# Design review: a nanobody against a Streptomyces acetyltransferase domain

The target is an N-acetyltransferase domain-containing protein from Streptomyces.

Target sequence: MTAMQTRHARPDDAAAVAGVHVRSWQVAFSGLVPQHYLDAMTPSREEPAWKTRIAAARWPALGVLVAETEAGIVGFAGFGPSEGIPAIAETGTLYAEPEVWGTGIGKQLMLATMATLERADYTQASNC

Starting nanobody, with residues numbered sequentially from 1: EVQLVESGGGLVQAGGSLRLSCVASGITLIPGRMAWYRQPPGNERDWVATILLGRTNYADSVKGRFTVSRDNAKNTLYLQMNSLEPEDTATYYCWDGTYYIWGQGTLVTVSS

Computed backbone of the complex, before any changes:
């Protein structure tokens, strides 16, 4: 049983979030896309985009949740309104470190995301 | 620094074709979810097409006429638009689902 808490991401989490993003893609898509594209990804290259995304949060309607253990951030989920239809939420991003796949962290993140969206004034949510 | 830039819009006769491009900088697009949206004059932004890896989905109004694709070596998303109708007149936006960012848009005007 993995001790895990979910919380709002802060801009200072961007490096850790970028790390989870890069490592999860490199494992998940190995053999599915040309390897040189995956090899070109680095956490430092991806970090500025994540800092901007996290800083743009408007809780509870738009944000990034992180899954944090004693070892640090191991997963995250991004969500927000569908553009052009503000009453509809979108849960477009959910990633975890490969070593925690199959441990239930993804489900915990999804449940926390859905609980957060229930506090927002959306009429429905769509999954990516 | 991080941005999406659309191009390829313009004036075209009904029945004609255009290809839109969306070039990304400061992010890696593959294998992320990307989409095209459009905003007709005076109306809300509507979903047009989505691509994730090799899978594509289209709005009913464009199915069979539009094709979304991407060239990961060029960090570029494309929308091939055939058999254009005046109702396709809109500003077309590309969107990235990993970072939730939008381009600035490119105007397509379809004349009868």
């Amino acid at each position: 049983m993995t001790a895990m808490q979910t919380r709002h991401a802060r801009p200072d989490d961007a490096a850790a979030v970028a790390g989870v993003h890069v490592r999860s893609w490199q494992v998940a898509f190995s053999g599915l896309v040309p390897q040189h594209y995956l090899d070109a990804m680095t956490p430092s290259r991806e970090e500025p985009a994540w800092k901007t995304r996290i800083a743009a949060a408007r809780w509870p309607a738009l944000g990034v949740l992180v899954a944090e253990t004693e070892a640090g951030i191991v997963g995250f989920a991004g969500f927000g309104p569908s553009e052009g239809i503000p009453a509809i939420a979108e849960t477009g991003t959910l990633y975890a470190e490969p070593e925690v796949w199959g441990t239930g962290i993804g489900k915990q993140l999804m449940l926390a995301t859905m609980a957060t969206l229930e506090r927002a004034d959306y009429t429905q949510a769509s999954n990516c | 620094e991080v941005q999406l830039v659309e191009s390829g819009g313009g004036l075209v006769q009904a029945g004609g074709s255009l290809r839109l491009s969306c070039v990304a900088s400061g992010i890696t697009l593959i294998p992320g979810r990307m989409a095209w949206y459009r905003q007709p004059p005076g109306n809300e932004r509507d979903w047009v097409a989505t691509i994730l890896l090799g899978r594509t989905n289209y709005a009913d109004s464009v199915k069979g006429r539009f094709t979304v694709s991407r060239d990961n070596a060029k960090n570029t998303l494309y929308l091939q638009m055939n058999s254009l109708e005046p109702e396709d007149t809109a500003t077309y936006y590309c969107w990235d689902g990993t970072y939730y960012i939008w381009g600035q848009g490119t105007l397509v005007t379809v004349s009868s």

The structures and binding outcomes below are computed from predicted interfaces; none has been measured in the laboratory.

## The far end of CDR3

The first design changes Tyr99 to Asn in CDR3 of the binder, and it is predicted to bind more weakly than the starting nanobody. Neither version is placed on the target with any confidence, so there are no old and new contacts to compare. The swap replaces a large aromatic side chain with a small polar one, and the loss of the ring is a plausible reason for the result. The starting nanobody remains the working design.

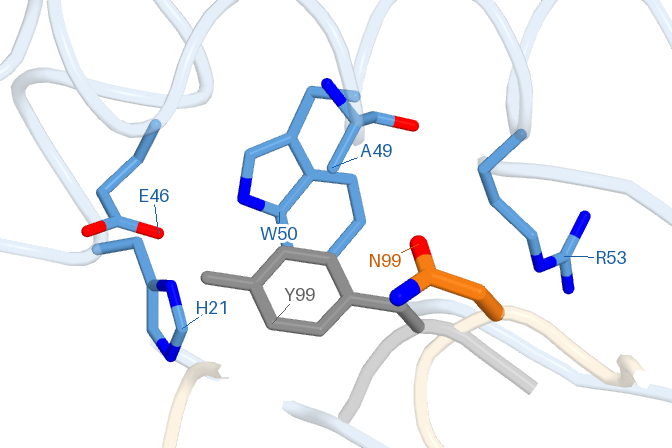
Tyr99 to Asn, with the old side chain in gray, the new one in orange, and target residues His21, Glu46, Ala49, Trp50 and Arg53 in blue. Only one of the repeated predictions is pictured each time, with dashes for its possible hydrogen bonds; some don't hold up in repeat predictions, and the text doesn't count them.

Next door, Tyr100 to Ala is expected to hurt binding. This change cuts the side chain back to a single methyl group. Again the predicted placement is too uncertain to show which contacts are lost, but the removal of so much surface probably matters. The working design keeps Tyr100.

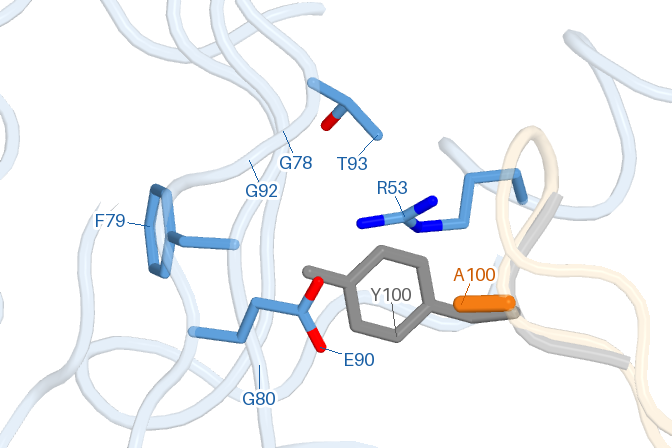
Tyr100 to Ala, with target residues Arg53, Gly78, Phe79, Gly80, Glu90, Gly92 and Thr93.

Another design returns to position 99 and changes Tyr99 to Glu, which is predicted to be damaging. Glutamate is longer than asparagine and carries a negative charge, but it too lacks an aromatic ring. That shared loss may explain why neither substitute serves here, though no reliable contacts are available to confirm it. Tyr99 stays.

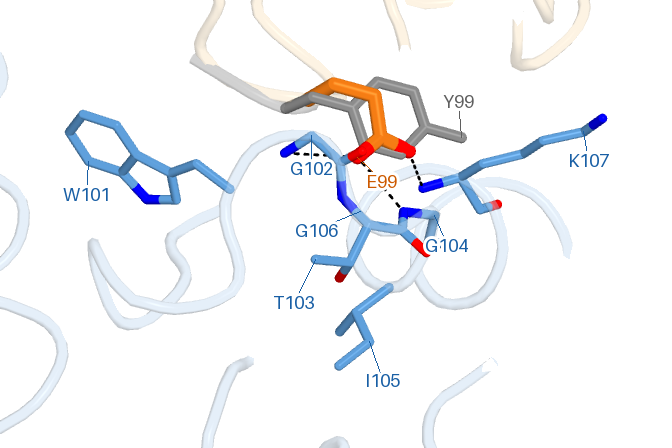
Tyr99 to Glu, with the old binder laid onto the new pose and target residues Trp101, Gly102, Thr103, Gly104, Ile105, Gly106 and Lys107.

One residue earlier in the loop, Thr98 to Trp is predicted to bind more weakly. The change puts a very large aromatic side chain where a small, branched one stood. Crowding is a reasonable guess, but the modelled contacts are not dependable enough to test it. The working design is still the starting nanobody.

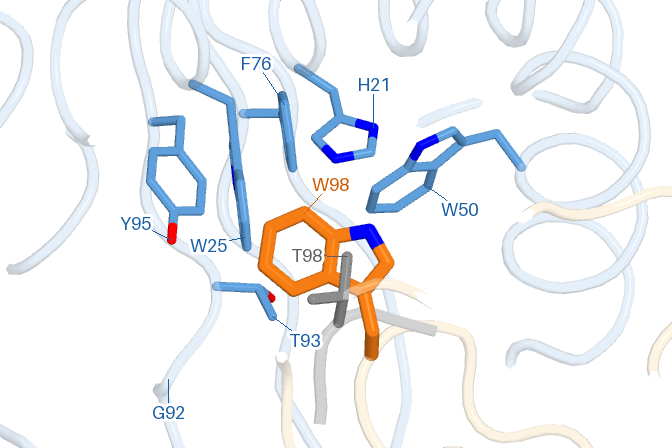
Thr98 to Trp, with target residues His21, Trp25, Trp50, Phe76, Gly92, Thr93 and Tyr95.

Tyr100 to Ile tests a greasy side chain of fair size in place of the tyrosine, and it is expected to hurt. Isoleucine restores some of the bulk that alanine lacks, but neither the ring nor the hydroxyl group. One or both may be needed, although the uncertain placement leaves the contacts silent. Tyr100 is retained.

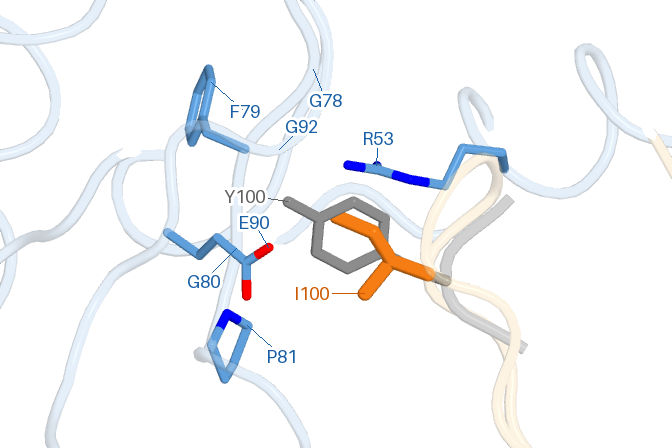
Tyr100 to Ile, with target residues Arg53, Gly78, Phe79, Gly80, Pro81, Glu90 and Gly92.

## CDR1 alongside CDR3

In CDR1, Thr28 to Pro is predicted to be advantageous, and it is carried forward into the working design. The contacts do not account for the gain: the starting nanobody has no reliable placement, and the new proline has no lasting contact with the target in this model. Proline restricts the backbone, so it may help by holding the loop in a suitable shape, but that is only an inference.

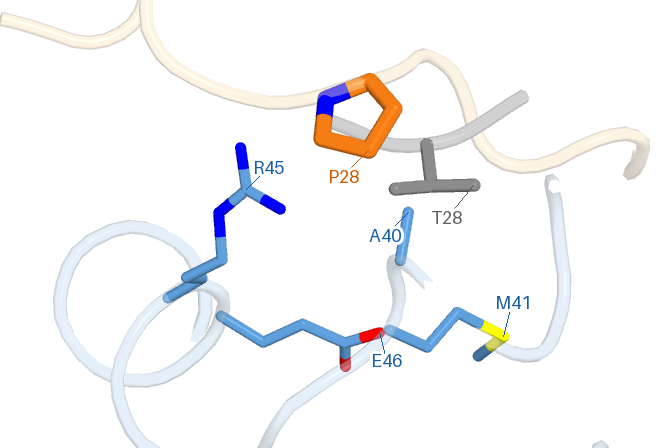
Thr28 to Pro, with target residues Ala40, Met41, Arg45 and Glu46.

With Pro28 in place, Tyr100 to Phe is predicted to bind more weakly. In the working design, Tyr100 lies against the target's Arg53 and Leu62; the phenylalanine version has no dependable placement. This change removes only a hydroxyl group, which suggests that the ring alone is not enough. No hydrogen bond from Tyr100 is seen, however, so what the hydroxyl contributes remains unclear. Tyr100 stays in the working design.

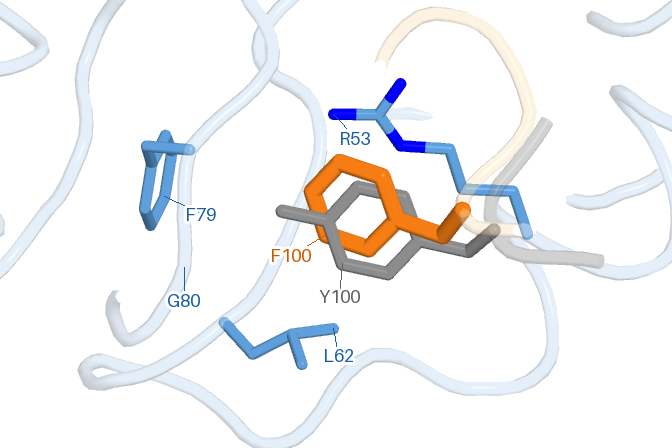
Tyr100 to Phe, with target residues Arg53, Leu62, Phe79 and Gly80.

Ile30 to Phe, in CDR1, is also expected to hurt. Ile30 has only a marginal contact with the target's Trp25, whereas Phe30 rests against Val33. Elsewhere, the binder's Arg33 leaves Glu83 and lies against Cys128 instead, while the backbone of binder residue Asn72 gains a hydrogen bond to Tyr37. The larger ring finds a greasy neighbor, but the arginine's move away from an acidic partner may cost more than that contact returns. The isoleucine is kept.

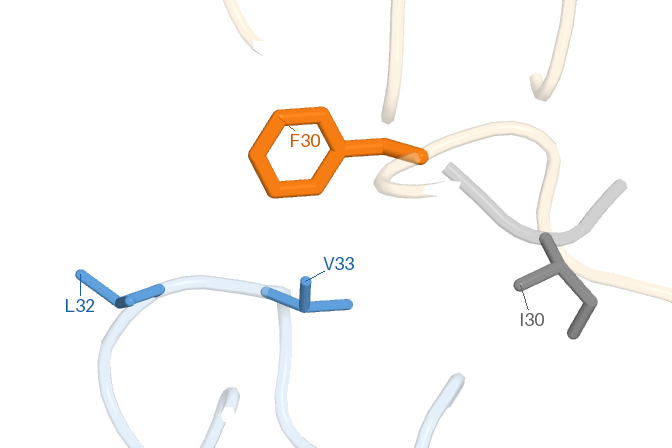
Ile30 to Phe, with the old binder laid onto the new pose and target residues Leu32 and Val33.

The following design makes two changes in CDR3, Thr98 to Ser and Tyr100 to Phe, and it is predicted to bind far more weakly. Before the changes, Thr98 touches His21 and Trp50 and its backbone hydrogen-bonds to Arg53, while Tyr100 covers Arg53 and Leu62. Afterward neither residue is confidently placed. Tyr100 to Phe alone is already unfavorable, and the drop here is larger. Serine lacks threonine's methyl group and may add to the loss, but it was not tested by itself. Both original residues remain.

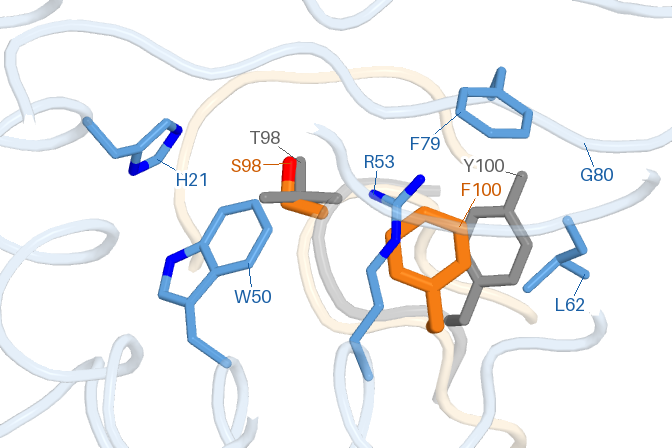
Thr98 to Ser and Tyr100 to Phe, with the variant laid onto the earlier design's pose and target residues His21, Trp50, Arg53, Leu62, Phe79 and Gly80.

Arg33 to Leu, in CDR1, is predicted to be severely damaging. In the working design, Arg33 forms salt bridges with the target's Glu83 and Glu90 and lies against both. Leucine cannot form either one, and the variant has no reliable placement. The likely reason is simple: two acidic residues lose their positively charged partner. Arg33 stays.

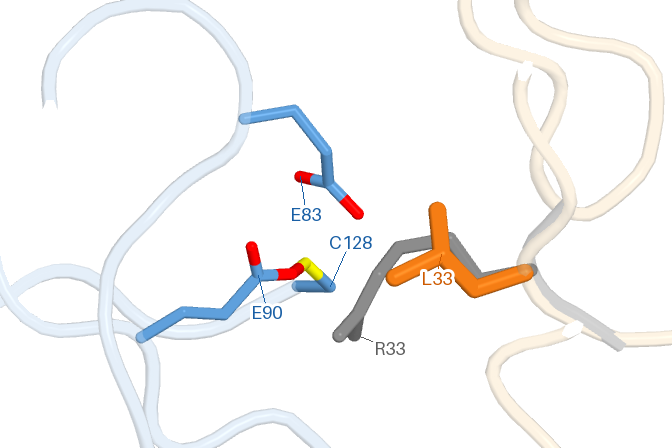
Arg33 to Leu, with the variant laid onto the earlier design's pose and target residues Glu83, Glu90 and Cys128.

## Both loops and the residues that support them

A paired design changes Gly26 to Tyr in CDR1 and Thr98 to Ile in CDR3. It is predicted to bind more tightly and becomes the working design. Gly26 has no lasting target contact, while Tyr26 lies against Arg45. Ile98 keeps threonine's contacts with His21 and Trp50, retains the backbone hydrogen bond to Arg53, and adds contact with Trp25. The backbones of the binder's Val2 and the target's Arg45 also become hydrogen-bonded. More nonpolar surface beside the tryptophans may help, but the two changes were made together, so neither can be given the credit.

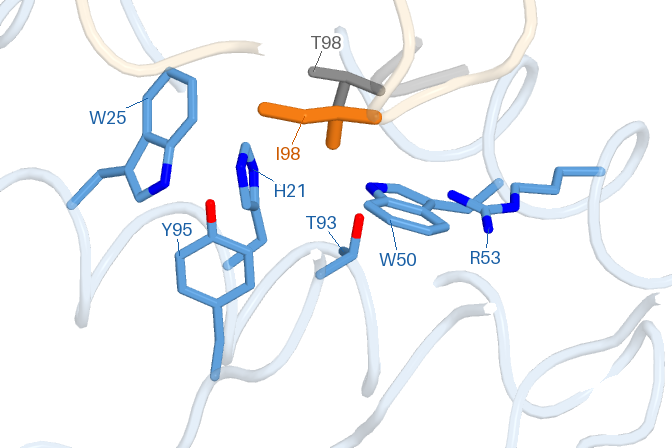
Thr98 to Ile, from the design that also carries Gly26 to Tyr, with target residues His21, Trp25, Trp50, Arg53, Thr93 and Tyr95.

On this new background, Tyr100 to His is expected to weaken binding greatly. Tyr100 again covers Arg53 and Leu62, and the histidine version again lacks a dependable placement. Histidine keeps an aromatic ring, but a smaller and more polar one without the phenol hydroxyl, which may make it a poor stand-in. The working design keeps its tyrosine.

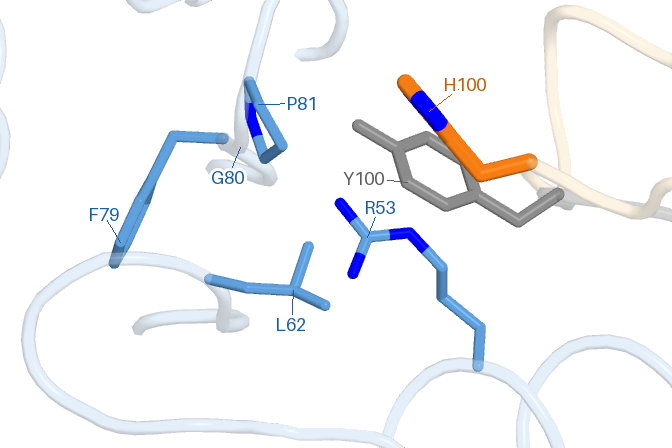
Tyr100 to His, with target residues Arg53, Leu62, Phe79, Gly80 and Pro81.

Gly97 to Leu and Ile98 to Arg are then tried together in CDR3, and the pair is predicted to be severely damaging. Position 97 goes from slight contact with Arg53 and Thr93 to equally light contact that also reaches Glu83 and Glu90. Position 98 loses His21, Trp50 and its backbone hydrogen bond to Arg53, keeping only Trp25. Arg33 also loses its contact with Glu83. Placing a charged side chain in a largely aromatic setting is a likely problem, but the pair does not show how much Leu97 contributes. Gly97 and Ile98 remain.

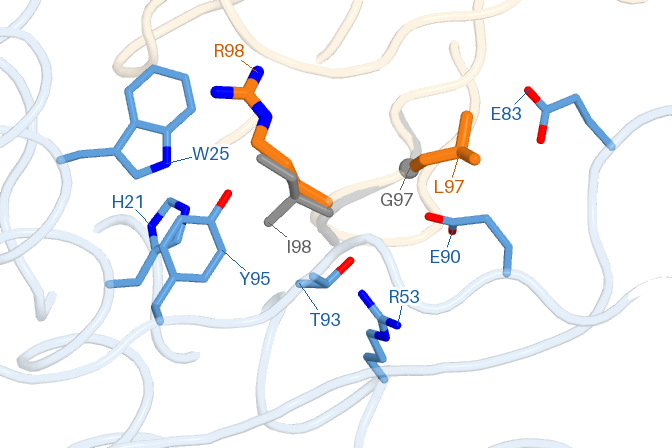
Gly97 to Leu and Ile98 to Arg, with target residues His21, Trp25, Arg53, Glu83, Glu90, Thr93 and Tyr95.

Met34 to Leu, at the end of CDR1, is predicted to be advantageous and is carried forward. Neither side chain has a lasting contact with the target, so the interface does not explain the gain. The change swaps one nonpolar side chain for a more compact, branched one, and any benefit may come from packing within the binder itself.

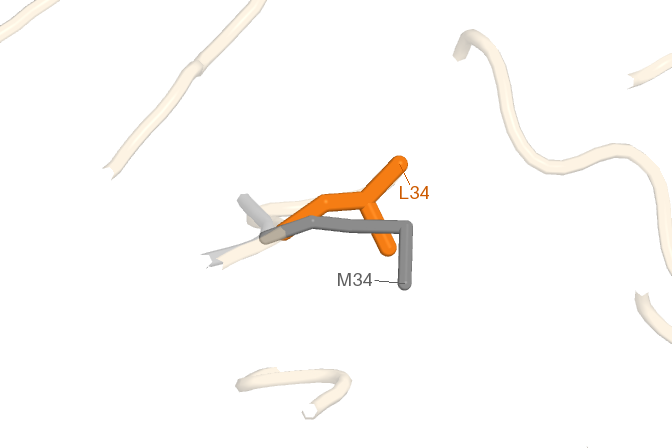
Met34 to Leu, a position with no target residue close enough to be drawn.

Pro31 to Tyr in CDR1 is combined with Tyr100 to Phe in CDR3, and the result is expected to be much weaker binding. Tyr31 keeps proline's contacts with Trp25 and Phe29 and adds Val33. Phe100 still covers Arg53 and Leu62, but Ile98 loses Trp25. The added bulk at position 31 may disturb its surroundings. Because Tyr100 to Phe is unfavorable by itself, though in an earlier background, the pair cannot say how much harm comes from Tyr31. The working design is unchanged.

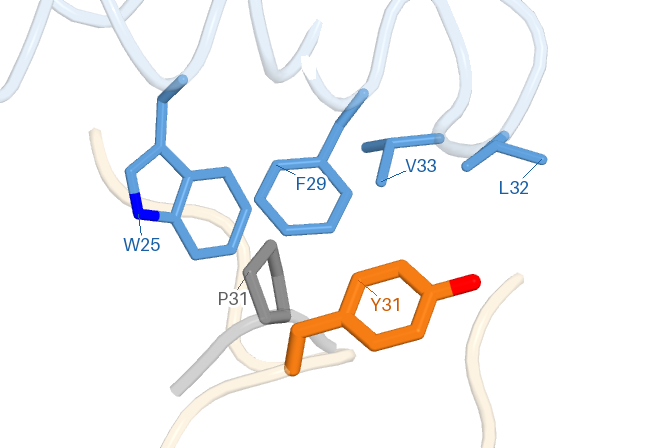
Pro31 to Tyr, from the design that also carries Tyr100 to Phe, with target residues Trp25, Phe29, Leu32 and Val33.

Tyr99 to Phe is predicted to bind more weakly. Tyr99 hydrogen-bonds to His21 and Glu46 and lies against both, along with Ala49 and Trp50. Phe99 keeps all four packing contacts but loses both hydrogen bonds. Ile30 gains contact with Phe29, and the backbone of Gly97 gains a hydrogen bond to Arg53, yet neither appears to compensate. The missing hydroxyl is the likeliest reason, and Tyr99 is retained.

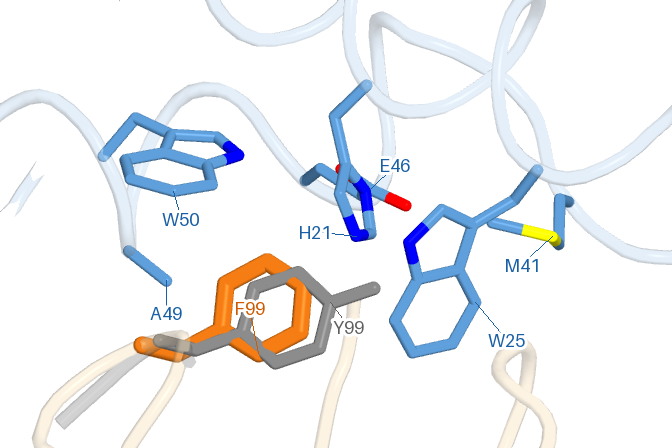
Tyr99 to Phe, with target residues His21, Trp25, Met41, Glu46, Ala49 and Trp50.

## The complete interface

The best design overall carries Gly26 to Tyr, Thr28 to Pro, Met34 to Leu and Thr98 to Ile. It is predicted to bind far more tightly than the starting nanobody, although confidence in its modelled interface is only moderate.

Final nanobody sequence: EVQLVESGGGLVQAGGSLRLSCVASYIPLIPGRLAWYRQPPGNERDWVATILLGRTNYADSVKGRFTVSRDNAKNTLYLQMNSLEPEDTATYYCWDGIYYIWGQGTLVTVSS

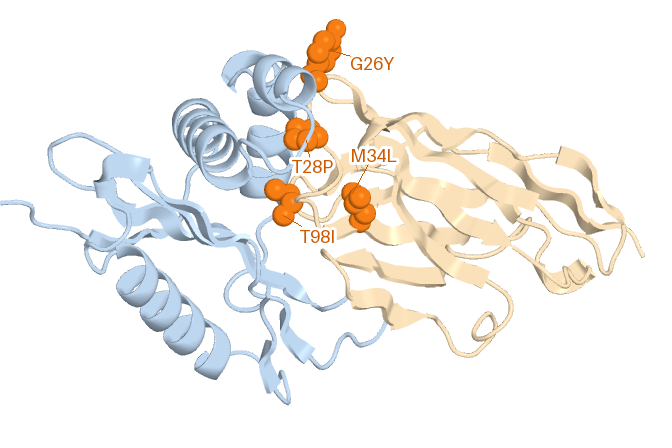
The whole final complex, with the target in pale blue, the binder in pale orange, and the side chains that differ from the start shown as orange spheres.

## What this target wants from a binder

The predictions favor a binder that joins a positive charge in CDR1 to an aromatic and nonpolar CDR3. Arg33 is the clearest charged anchor: it meets Glu83 and Glu90, and replacing it with leucine is predicted to be very costly. A binder for this site should keep a positive charge facing that acidic pair.

Positions 99 and 100 both favor tyrosine. At 99, the ring covers the area around His21, Glu46, Ala49 and Trp50, while the hydroxyl group allows hydrogen bonding; asparagine, glutamate and phenylalanine are all predicted to be worse. At 100, next to Arg53 and Leu62, alanine, isoleucine, phenylalanine and histidine all fall short. The need for a full tyrosine is consistent there, even though the contacts do not show what its hydroxyl does.

Position 98 appears to suit a medium-sized, branched, nonpolar side chain near His21, Trp25 and Trp50. Isoleucine is in the best design, but it arrived together with Tyr26. Tryptophan is unfavorable in the starting background, while serine and arginine appear only in damaging pairs. The cautious course is to avoid excess bulk, lost nonpolar surface or added charge here.

In the rest of CDR1, Pro28 is favored and, in the final model, touches Trp25, Tyr37 and Met41. Tyr26 offers a ring to Arg45, though its separate value is unknown. Ile30 is preferred to phenylalanine, and Pro31 is best kept until a larger residue is tested alone. Leu34 is favored without touching the target, a reminder that residues supporting a loop can matter as much as those facing the partner.